# Side-chain substitutions in a nanobody against EpsQ

The site on EpsQ from Bacillota poses a mixed chemical problem. A strand offers backbone hydrogen bonds and nonpolar side chains, while neighbouring helices mingle hydrophobic and charged groups. A nanobody must accommodate them all in one pose.

Target sequence: MIKKICAGIVTYNPDILRLKKNISNIANQVKTIIIFDNGSENINNIIELISCYSNVYILNNPENKGIAYALNKIFEWGKKNNFEWVLTLDQDSVAPLNLIKYLSEFISEKNAIVAPNILYKDNEQYKEIHDHDYEYVSWAITSASLTQLKAWEEIGGFDEYLFIDKVDYDFCVRLRCKGYFLVRTYKVTLDHELGNLNCIRLFGKTIYVTHHSPQRKYYMVRNSIYLKKKLGSGTPARDVIKLIAKTLLFEKKKMLNFSFIYRGIVDGAKS

Starting binder: QVQLVESGGGLVQPGRSLRLSCAASGYDISKFTMAWYRQAPGKQRELVASIDIDDDTEYADSVKGRFTISRDNGKNTVYLQMNSLKPEDTAVYYCNVLGSKYWGQGTQVTVSS

Backbone model:
């Protein structure tokens, strides 16, 4: 089982200490770790780090080509090297030591993705007691998710036009359209930190707000509009309005952020 | 301490061949995409050839069909076979991990009649 599983980590200017902890937690759970470095300035520190591990390898491109491109390169490598499943990790999440043990319980031909439970650090009051060990879901993030290589190949991989943002969403929709199931197990939990999360109380409700860079906002808008046209699903107008409202309420560099949102609308309409 | 030492350069006549070697110490080249670069006087350093961890190769258009990158992971060494050399191939040649910003001394190749 472990012999047919590789792990893939996409890096772009990672924190080396956090990357080391992530690799150390996974290195003995999978046969091989492949890192795709997406043009980091600290590439030499990454090179030094992976030299400490017998089963860690690196692919890289001198410039950042986005997350979808990097993931496709990891999966292509996994297919070429006769792996059947890829555990994907982002550079910022540290997987638990028993992750593969629990994800492997749900490996089957019909399951394209097996994902852990996600615990968001600032939302512990919403810990749920689950009646079931697992559930079928419509969407899962790539962090700490185990993906079937055959399913990835069948749908033509990740959509590289997306570059970053909504890559997971698009991938999951296309997998489900092919008849695959996506499974979330509650037997193992990934502690996940949201970005610049703020919590405000309004009308008796707690509202959680995430912060994104201007560049990320561009892709969020462009991709939302693009995917509505590609998949027939999504709410781009609603997404844009929410992003504008968050920018007005929570960003210091409002005009810079608005310029990226505007460019996202224009480029998304042209795609 | 990680080191890459290039060798095999020299003065040759146009149309002749040279084989460059790059011996690595301090890390295992099998884990990385290895590359050869060159820098002619007054020009920017350019990528010439690369070989990835699966031994798939890529070449600059100016050297396709004439140059061959290879490696011997057992000797921790990367090679560049340069055939049908032209005066425009004159440069200092460097070996590196693709994207690495640390450079060695390189090896001089001069193609002159």
């Amino acid at each position: 089982m472990i012999k047919k599983i590789c792990a893939g980590i996409v890096t772009y200017n990672p924190d080396i200490l956090r990357l080391k902890k992530n690799i150390s937690n996974i290195a003995n759970q999978v046969k091989t770790i492949i890192i795709f470095d997406n043009g980091s300035e600290n590439i030499n520190n990454i090179i030094e780090l992976i030299s400490c591990y017998s089963n860690v390898y690196i692919l890289n491109n001198p410039e950042n080509k986005g997350i979808a491109y990097a993931l496709n390169k990891i999966f292509e490598w996994g297919k070429k090297n006769n792996f059947e499943w890829v555990l994907t990790l982002d550079q910022d999440s540290v997987a638990p030591l028993n992750l593969i043990k629990y994800l492997s319980e749900f490996i089957s031909e019909k399951n394209a993705i097996v994902a852990p439970n996600i615990l968001y650090k600032d939302n512990e009051q919403y810990k749920e007691i689950h009646d079931h060990d697992y559930e079928y879901v419509s969407w899962a993030i790539t962090s700490a998710s185990l993906t079937q290589l055959k399913a990835w190949e069948e749908i033509g991989g990740f959509d590289e036009y997306l570059f970053i943002d909504k890559v997971d969403y698009d991938f999951c929709v296309r997998l489900r359209c092919k008849g695959y199931f996506l499974v979330r197990t509650y037997k193992v939990t990934l502690d996940h930190e949201l970005g610049n999360l703020n919590c405000i109380r309004l009308f008796g409700k707690t509202i959680y707000v995430t912060h994104h860079s201007p560049q990320r906002k561009y892709y969020m808008v462009r991709n939302s509009i693009y995917l509505k046209k590609k998949l027939g699903s999504g709410t781009p107008a609603r997404d844009v309005i929410k992003l504008i409202a968050k920018t007005l309420l929570f960003e210091k560099k409002k005009m810079l952020n608005f310029s990226f949102i505007y460019r996202g609308i224009v480029d998304g309409a042209k795609s | 301490q990680v080191q890459l030492v290039e060798s095999g350069g020299g003065l040759v006549q146009p149309g002749r061949s040279l084989r460059l070697s790059c011996a690595a110490s301090g890390y295992d080249i099998s884990k990385f995409t290895m590359a050869w670069y060159r820098q002619a006087p007054g020009k920017q350093r350019e990528l010439v050839a690369s070989i990835d961890i699966d031994d798939d190769t890529e070449y600059a258009d100016s050297v396709k069909g004439r140059f061959t990158i290879s490696r011997d992971n057992g000797k921790n060494t990367v090679y560049l076979q340069m055939n049908s050399l032209k005066p425009e191939d004159t440069a200092v040649y460097y070996c590196n991990v693709l994207g690495s910003k640390y450079w060695g001394q390189g090896t001089q190749v001069t193609v002159s009649s």

Numbering is sequential along each chain, not by an antibody scheme. All structures and binding outcomes are computed, not measured. Each trial modifies the incumbent, the best design so far, and is compared with it.

## Trial 1

K31Y and F32Y alter CDR1, and L98N and G99F alter CDR3. Binder Lys31 hydrogen-bonds to the backbone of target Tyr53, Ser54, Val56 and Ile58, while Phe32 rests on target Ile47, Ile50 and Ile58. Binder Leu98 contacts target Asn60, which Gly99 grazes.

The resulting binder is predicted to be far looser than the incumbent. No reliable pose emerges. Losing lysine's side-chain hydrogen bonds may contribute, but no substitution is isolated.

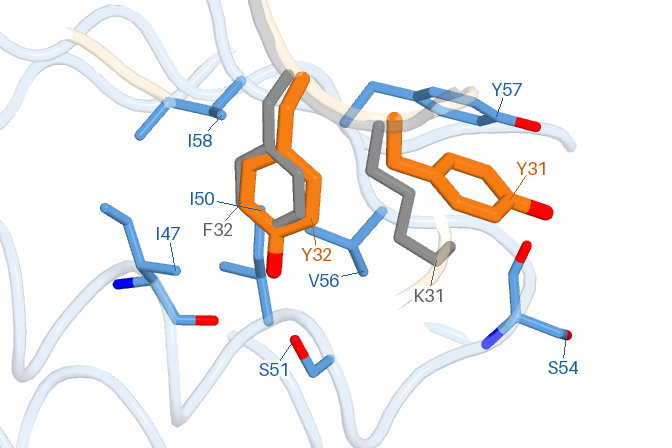
K31Y and F32Y, overlaid on the earlier pose near target Ile47, Ser54, Val56 and Ile58, with old side chains gray, new ones orange and target residues blue. Dashes in these pictures mark polar contacts in a single prediction; a bond that most other predictions lack is treated as absent in the text.

## Trial 2

S30M replaces a CDR1 serine that brushes target Tyr57, and I53M a CDR2 isoleucine lying against target Tyr57, Leu59 and Trp77.

The pair greatly hinders predicted binding, leaving the pose uncertain. Flexible methionine may fit this patch less well than branched isoleucine, though S30M could equally be responsible.

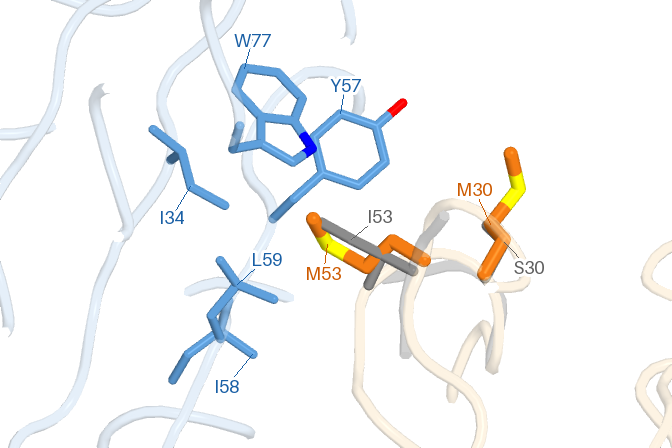
I53M and S30M beside target Tyr57, Leu59 and Trp77.

## Trial 3

F32V shrinks the binder side chain facing target Ile47, Ile50 and Ile58.

With F32V, the modelled hold tightens, and the variant becomes the incumbent. Val32 retains only the Ile47 contact, and a few contacts elsewhere lapse. However, binder Tyr27 now meets target Ile47 and Ser51 and hydrogen-bonds to the Ile47 backbone. Removing the ring plausibly lets CDR1 settle against this helix.

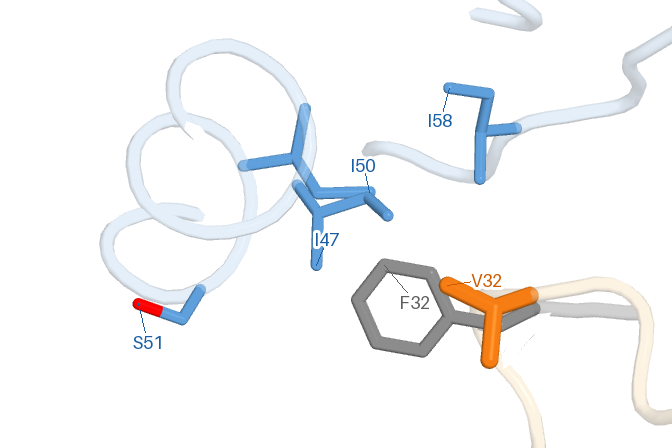
F32V with target Ile47, Ile50, Ser51 and Ile58.

## Trial 4

L98Y is evaluated alone. Binder Leu98 makes a backbone hydrogen bond to target Asn60 and leans on Pro62.

The resulting binder is predicted to be much looser than the incumbent. Tyrosine keeps both contacts, so they do not explain the loss.

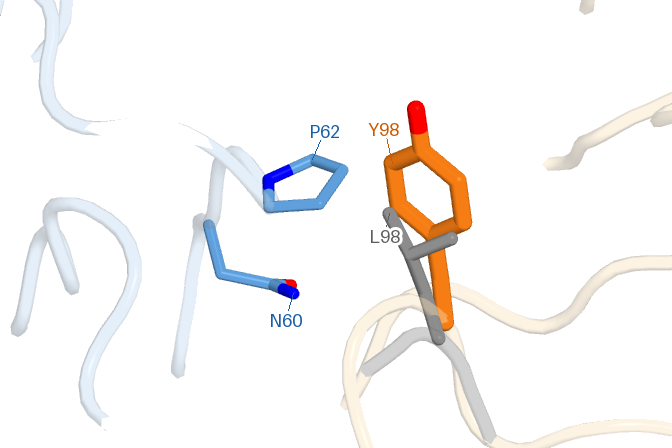
L98Y beside target Asn60 and Pro62.

## Trial 5

V32W, V97R, L98N and S100Q come together. Binder Val32 sits against target Ile47, Val97 and Ser100 skim the same helix, and Leu98 engages target Asn60 and Pro62.

This combination strongly hinders predicted binding and yields no dependable pose. Tryptophan may crowd the space that valine freed, and arginine brings charge near a nonpolar surface, but neither is tested separately.

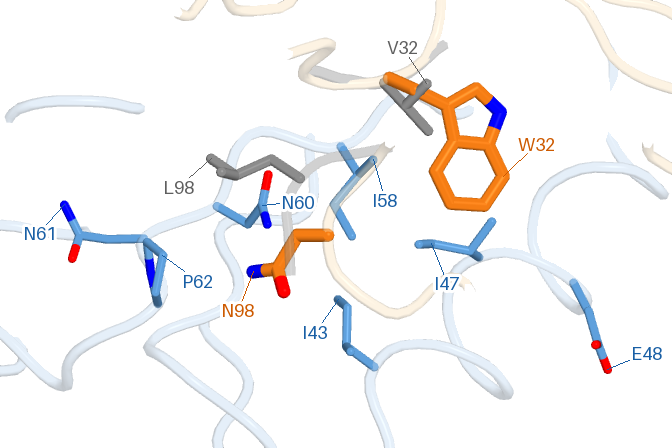
V32W and L98N, overlaid on the earlier pose near target Ile47, Ile58, Asn60 and Pro62.

## Trial 6

D54M and D56E change CDR2, and L98Q and G99L change CDR3. Binder Asp54 hydrogen-bonds to target Trp77 and Asn81, and Asp56 forms a salt bridge with target Lys80. Binder Leu98 contacts target Asn60 and Pro62, whereas Gly99 scarcely reaches the target.

The modelled hold tightens, and all four are carried forward. Met54 lies on target Leu59 and Trp77, Glu56 pairs with target Lys73, and Leu99 covers target Asn61 and Pro62. Gln98 preserves the backbone bond, and binder Lys101 gains a salt bridge to target Glu48. Added nonpolar burial and new charge pairs probably help, although the credit cannot be divided.

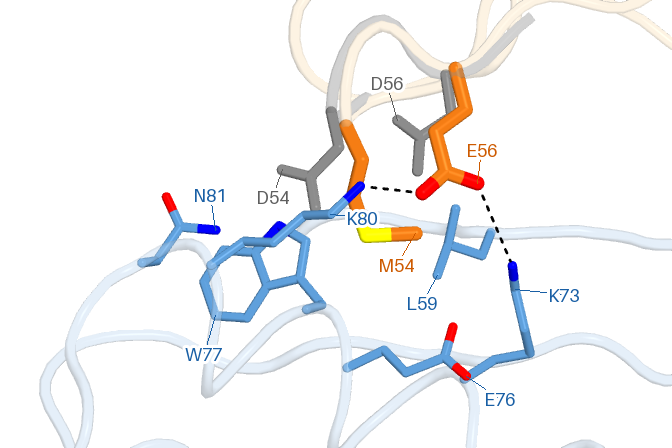
D54M and D56E among target Leu59, Lys73, Trp77, Lys80 and Asn81.

## Trial 7

Y27S, D52Y, L99H and S100K span all three CDRs. Binder Tyr27 contacts target Ile47 and Ser51, Asp52 meets target Leu59, Leu99 covers target Asn61 and Pro62, and Ser100 grazes target Asn44 and Ile47.

The resulting binder is predicted to be far looser than the incumbent, with no trustworthy pose. Removing the Tyr27 ring is one of several possible causes.

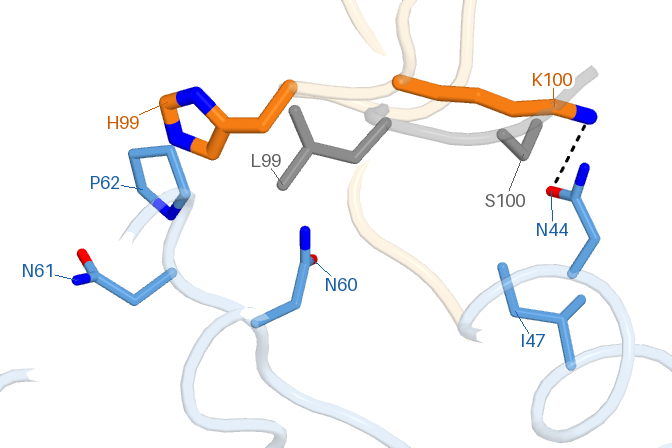
L99H and S100K near target Asn44, Ile47, Asn61 and Pro62.

## Trial 8

Y27H, D52S, I53L and E56R are combined. Binder Tyr27 lies on the target's Ile47 helix, Asp52 and Ile53 both touch target Leu59, and Glu56 pairs with target Lys73.

The set severely hinders predicted binding, and the pose is unresolved. Arginine would face a like charge at Lys73, a plausible but unisolated penalty.

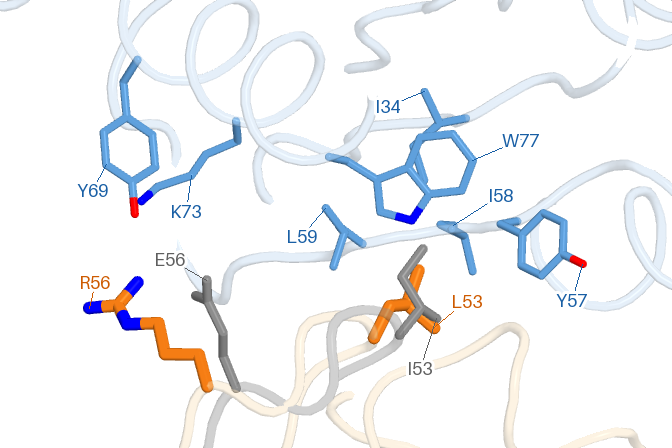
I53L and E56R near target Tyr57, Leu59, Lys73 and Trp77.

## Trial 9

Y27N replaces the binder ring on target Ile47 and Ser51, while S100G trims a serine that only skims target Asn44 and Ile47.

The modelled hold loosens sharply. Asn27 makes no stable contact, and the salt bridge from binder Lys101 disappears. Asparagine is probably too short to stand in for tyrosine, though glycine may also unsettle CDR3.

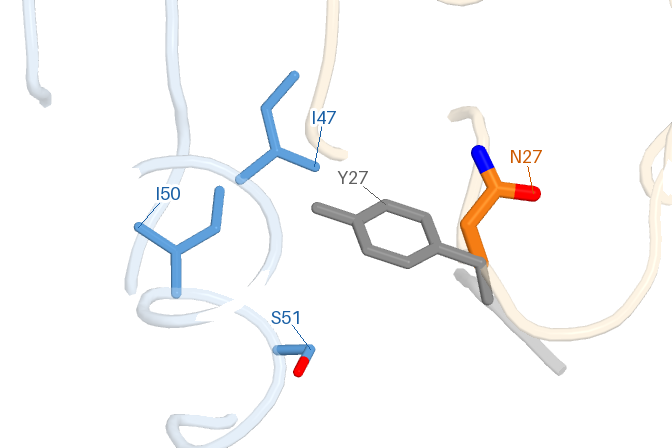
Y27N facing target Ile47, Ile50 and Ser51.

## Trial 10

Y27P, S30V, I53V and L99W are evaluated. Binder Tyr27 engages target Ile47 and Ser51, Ser30 brushes target Tyr57, Ile53 meets target Tyr57, Leu59 and Trp77, and Leu99 covers target Asn61 and Pro62.

The resulting binder is predicted to be much looser than the incumbent. Val30 and Trp99 add packing, but Pro27 loses Ile47 and Val53 trades Trp77 for target Ile58. The Lys101 salt bridge also breaks. The lost helix contacts appear to outweigh the gains.

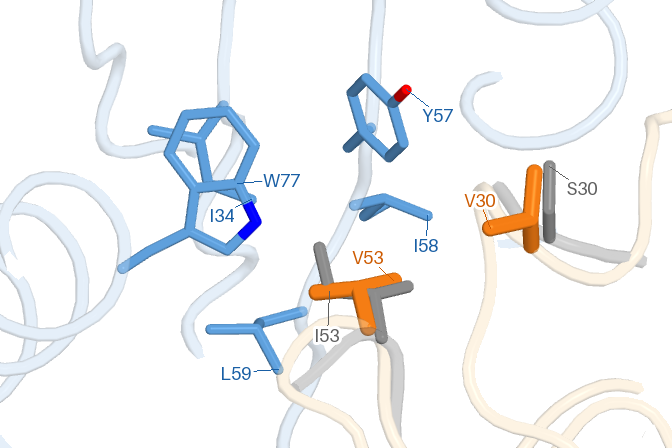
I53V and S30V beside target Tyr57, Ile58, Leu59 and Trp77.

## Trial 11

S30E and V32L lengthen two CDR1 side chains. Binder Ser30 grazes target Tyr57, and Val32 now rests on target Ile58.

The pair hinders predicted binding. Glu30 hydrogen-bonds to Tyr57, but Leu32 hardly meets Ile58, and binder Lys31 loses its bonds to target Tyr53 and Val56. Longer neighbours may displace the lysine.

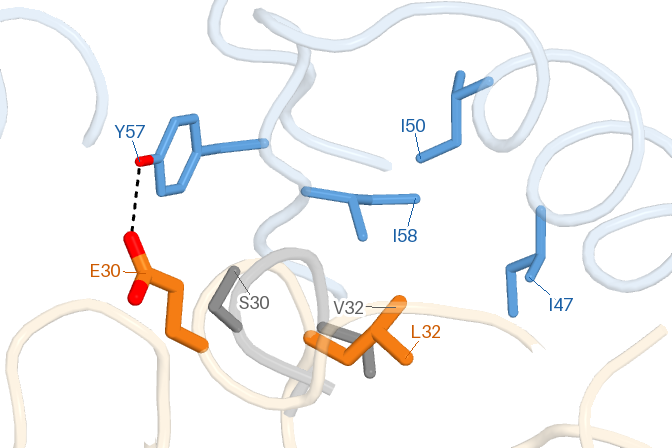
V32L and S30E near target Ile47, Tyr57 and Ile58.

## Trial 12

D52N neutralizes the binder residue against target Leu59. Q98Y replaces a glutamine whose backbone bonds to target Asn60.

The modelled hold tightens, and both substitutions join the incumbent. The contacts are unchanged and offer no explanation, although a neutral amide may be easier to bury against leucine. Given trial 4, Tyr98 either depends on its context or is offset by D52N.

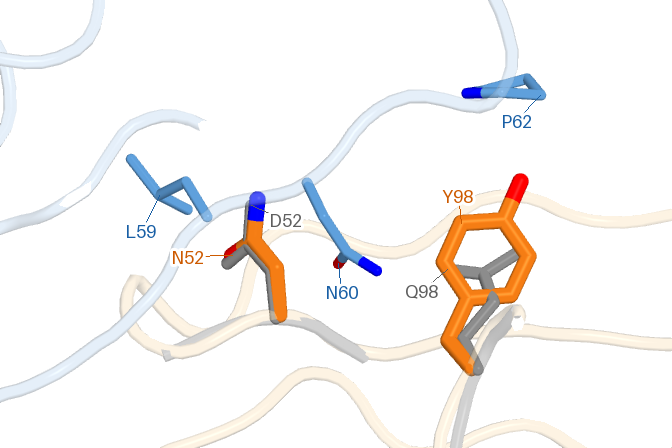
Q98Y and D52N with target Leu59, Asn60 and Pro62.

## Trial 13

T33I in CDR1 accompanies Y98L, L99G and K101D. Binder Thr33 skims target Ile58 and Asn60, Tyr98 bonds to Asn60, and Leu99 covers target Asn61 and Pro62. Binder Lys101 contacts target Asn44 and pairs with Glu48.

The resulting binder is predicted to be looser than the incumbent. Ile33 reaches target Leu59 and Asn60, and Leu98 reaches Pro62. However, Gly99 gives up its predecessor's packing, and Asp101 keeps Asn44 but cannot pair with Glu48. These losses probably dominate.

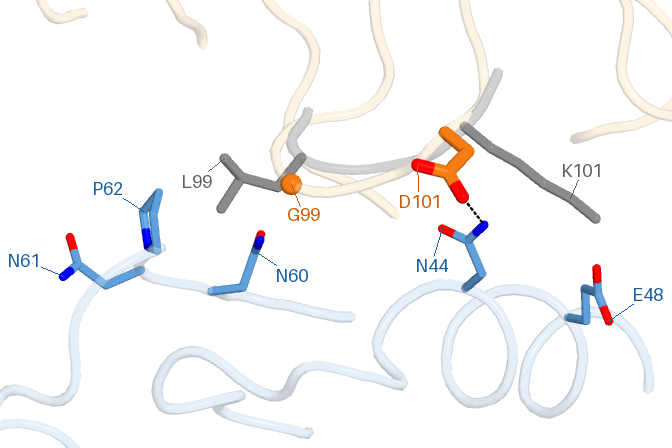
K101D and L99G near target Asn44, Glu48, Asn61 and Pro62.

## Trial 14

K31W replaces the binder lysine that bonds to the backbone of target Tyr53, Ser54 and Val56. S100Q enlarges a serine at the fringe of target Asn44 and Ile47.

The pair greatly hinders predicted binding, and no credible pose remains. An indole is unlikely to reproduce lysine's multiple bonds to carbonyl oxygens, consistent with trial 1, though S100Q may contribute.

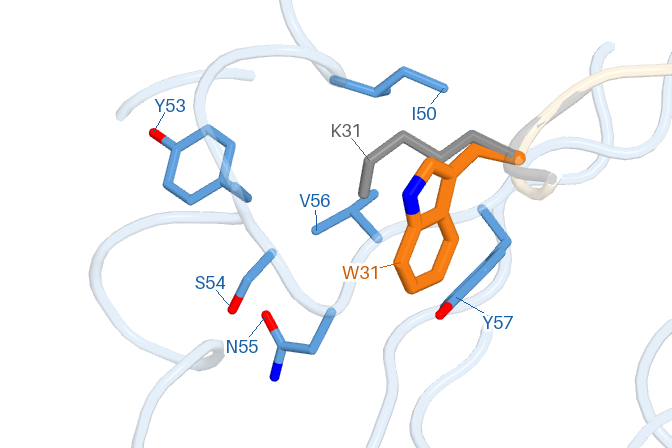
K31W, overlaid on the earlier pose beside target Tyr53, Ser54, Val56 and Tyr57.

## Trial 15

M54W enlarges the binder residue on target Leu59, Trp77 and Lys80. Y102K replaces a CDR3 tyrosine that hydrogen-bonds to target Glu48.

The modelled hold loosens greatly. Trp54 packs against the same partners, while Lys102 meets target Asn44 without pairing with Glu48. Binder Tyr27 loses its helix contacts, suggesting a costly shift in pose that either substitution could cause.

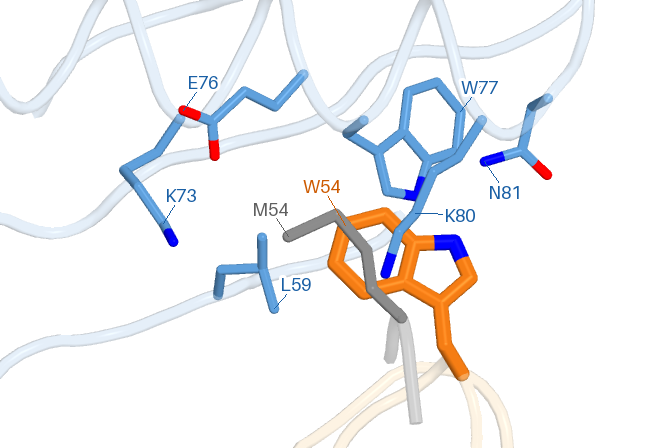
M54W among target Leu59, Trp77 and Lys80.

## The resulting design

The best design comes from trial 12 and carries F32V, D52N, D54M, D56E, L98Y and G99L. Its modelled interface is confident, and its predicted binding is far better than at the start.

Final binder: QVQLVESGGGLVQPGRSLRLSCAASGYDISKVTMAWYRQAPGKQRELVASINIMDETEYADSVKGRFTISRDNGKNTVYLQMNSLKPEDTAVYYCNVYLSKYWGQGTQVTVSS

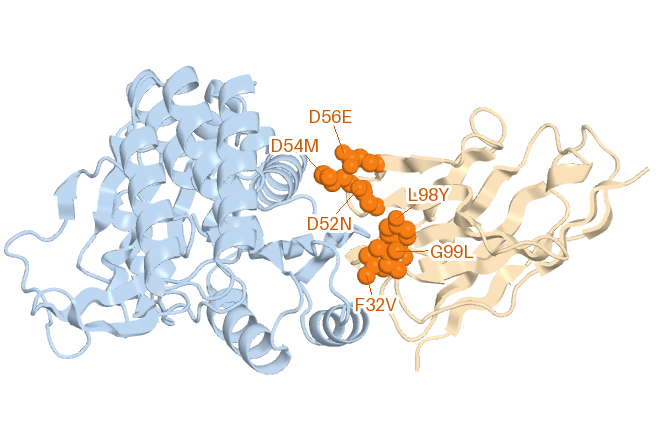
The final complex, with the target pale blue, the binder pale orange and side chains that differ from the start as orange spheres.

## What the predictions favor

In CDR1, the predictions favor lysine at 31 to bond with the target backbone at Tyr53, Ser54 and Val56, and tyrosine at 27 against target Ile47 and Ser51. A small hydrophobic residue at 32 seems to permit this arrangement, and valine there is the only improvement isolated.

In CDR2, they favor Ile53 and Met54 on the nonpolar patch around target Leu59 and Trp77, neutral Asn52 beside it, and Glu56 opposite target Lys73. In CDR3, they favor Leu99 over target Asn61 and Pro62, with Lys101 and Tyr102 facing target Glu48. Binder position 98 bonds to target Asn60 through its backbone, and its side-chain preference is unsettled.

The features to avoid, inferred mostly from combined substitutions, are aromatics at binder position 31, bulk at 32, loss of Tyr27, and charge reversals at 56 or 101. New contacts do not appear to compensate when the CDR1 anchors are disturbed.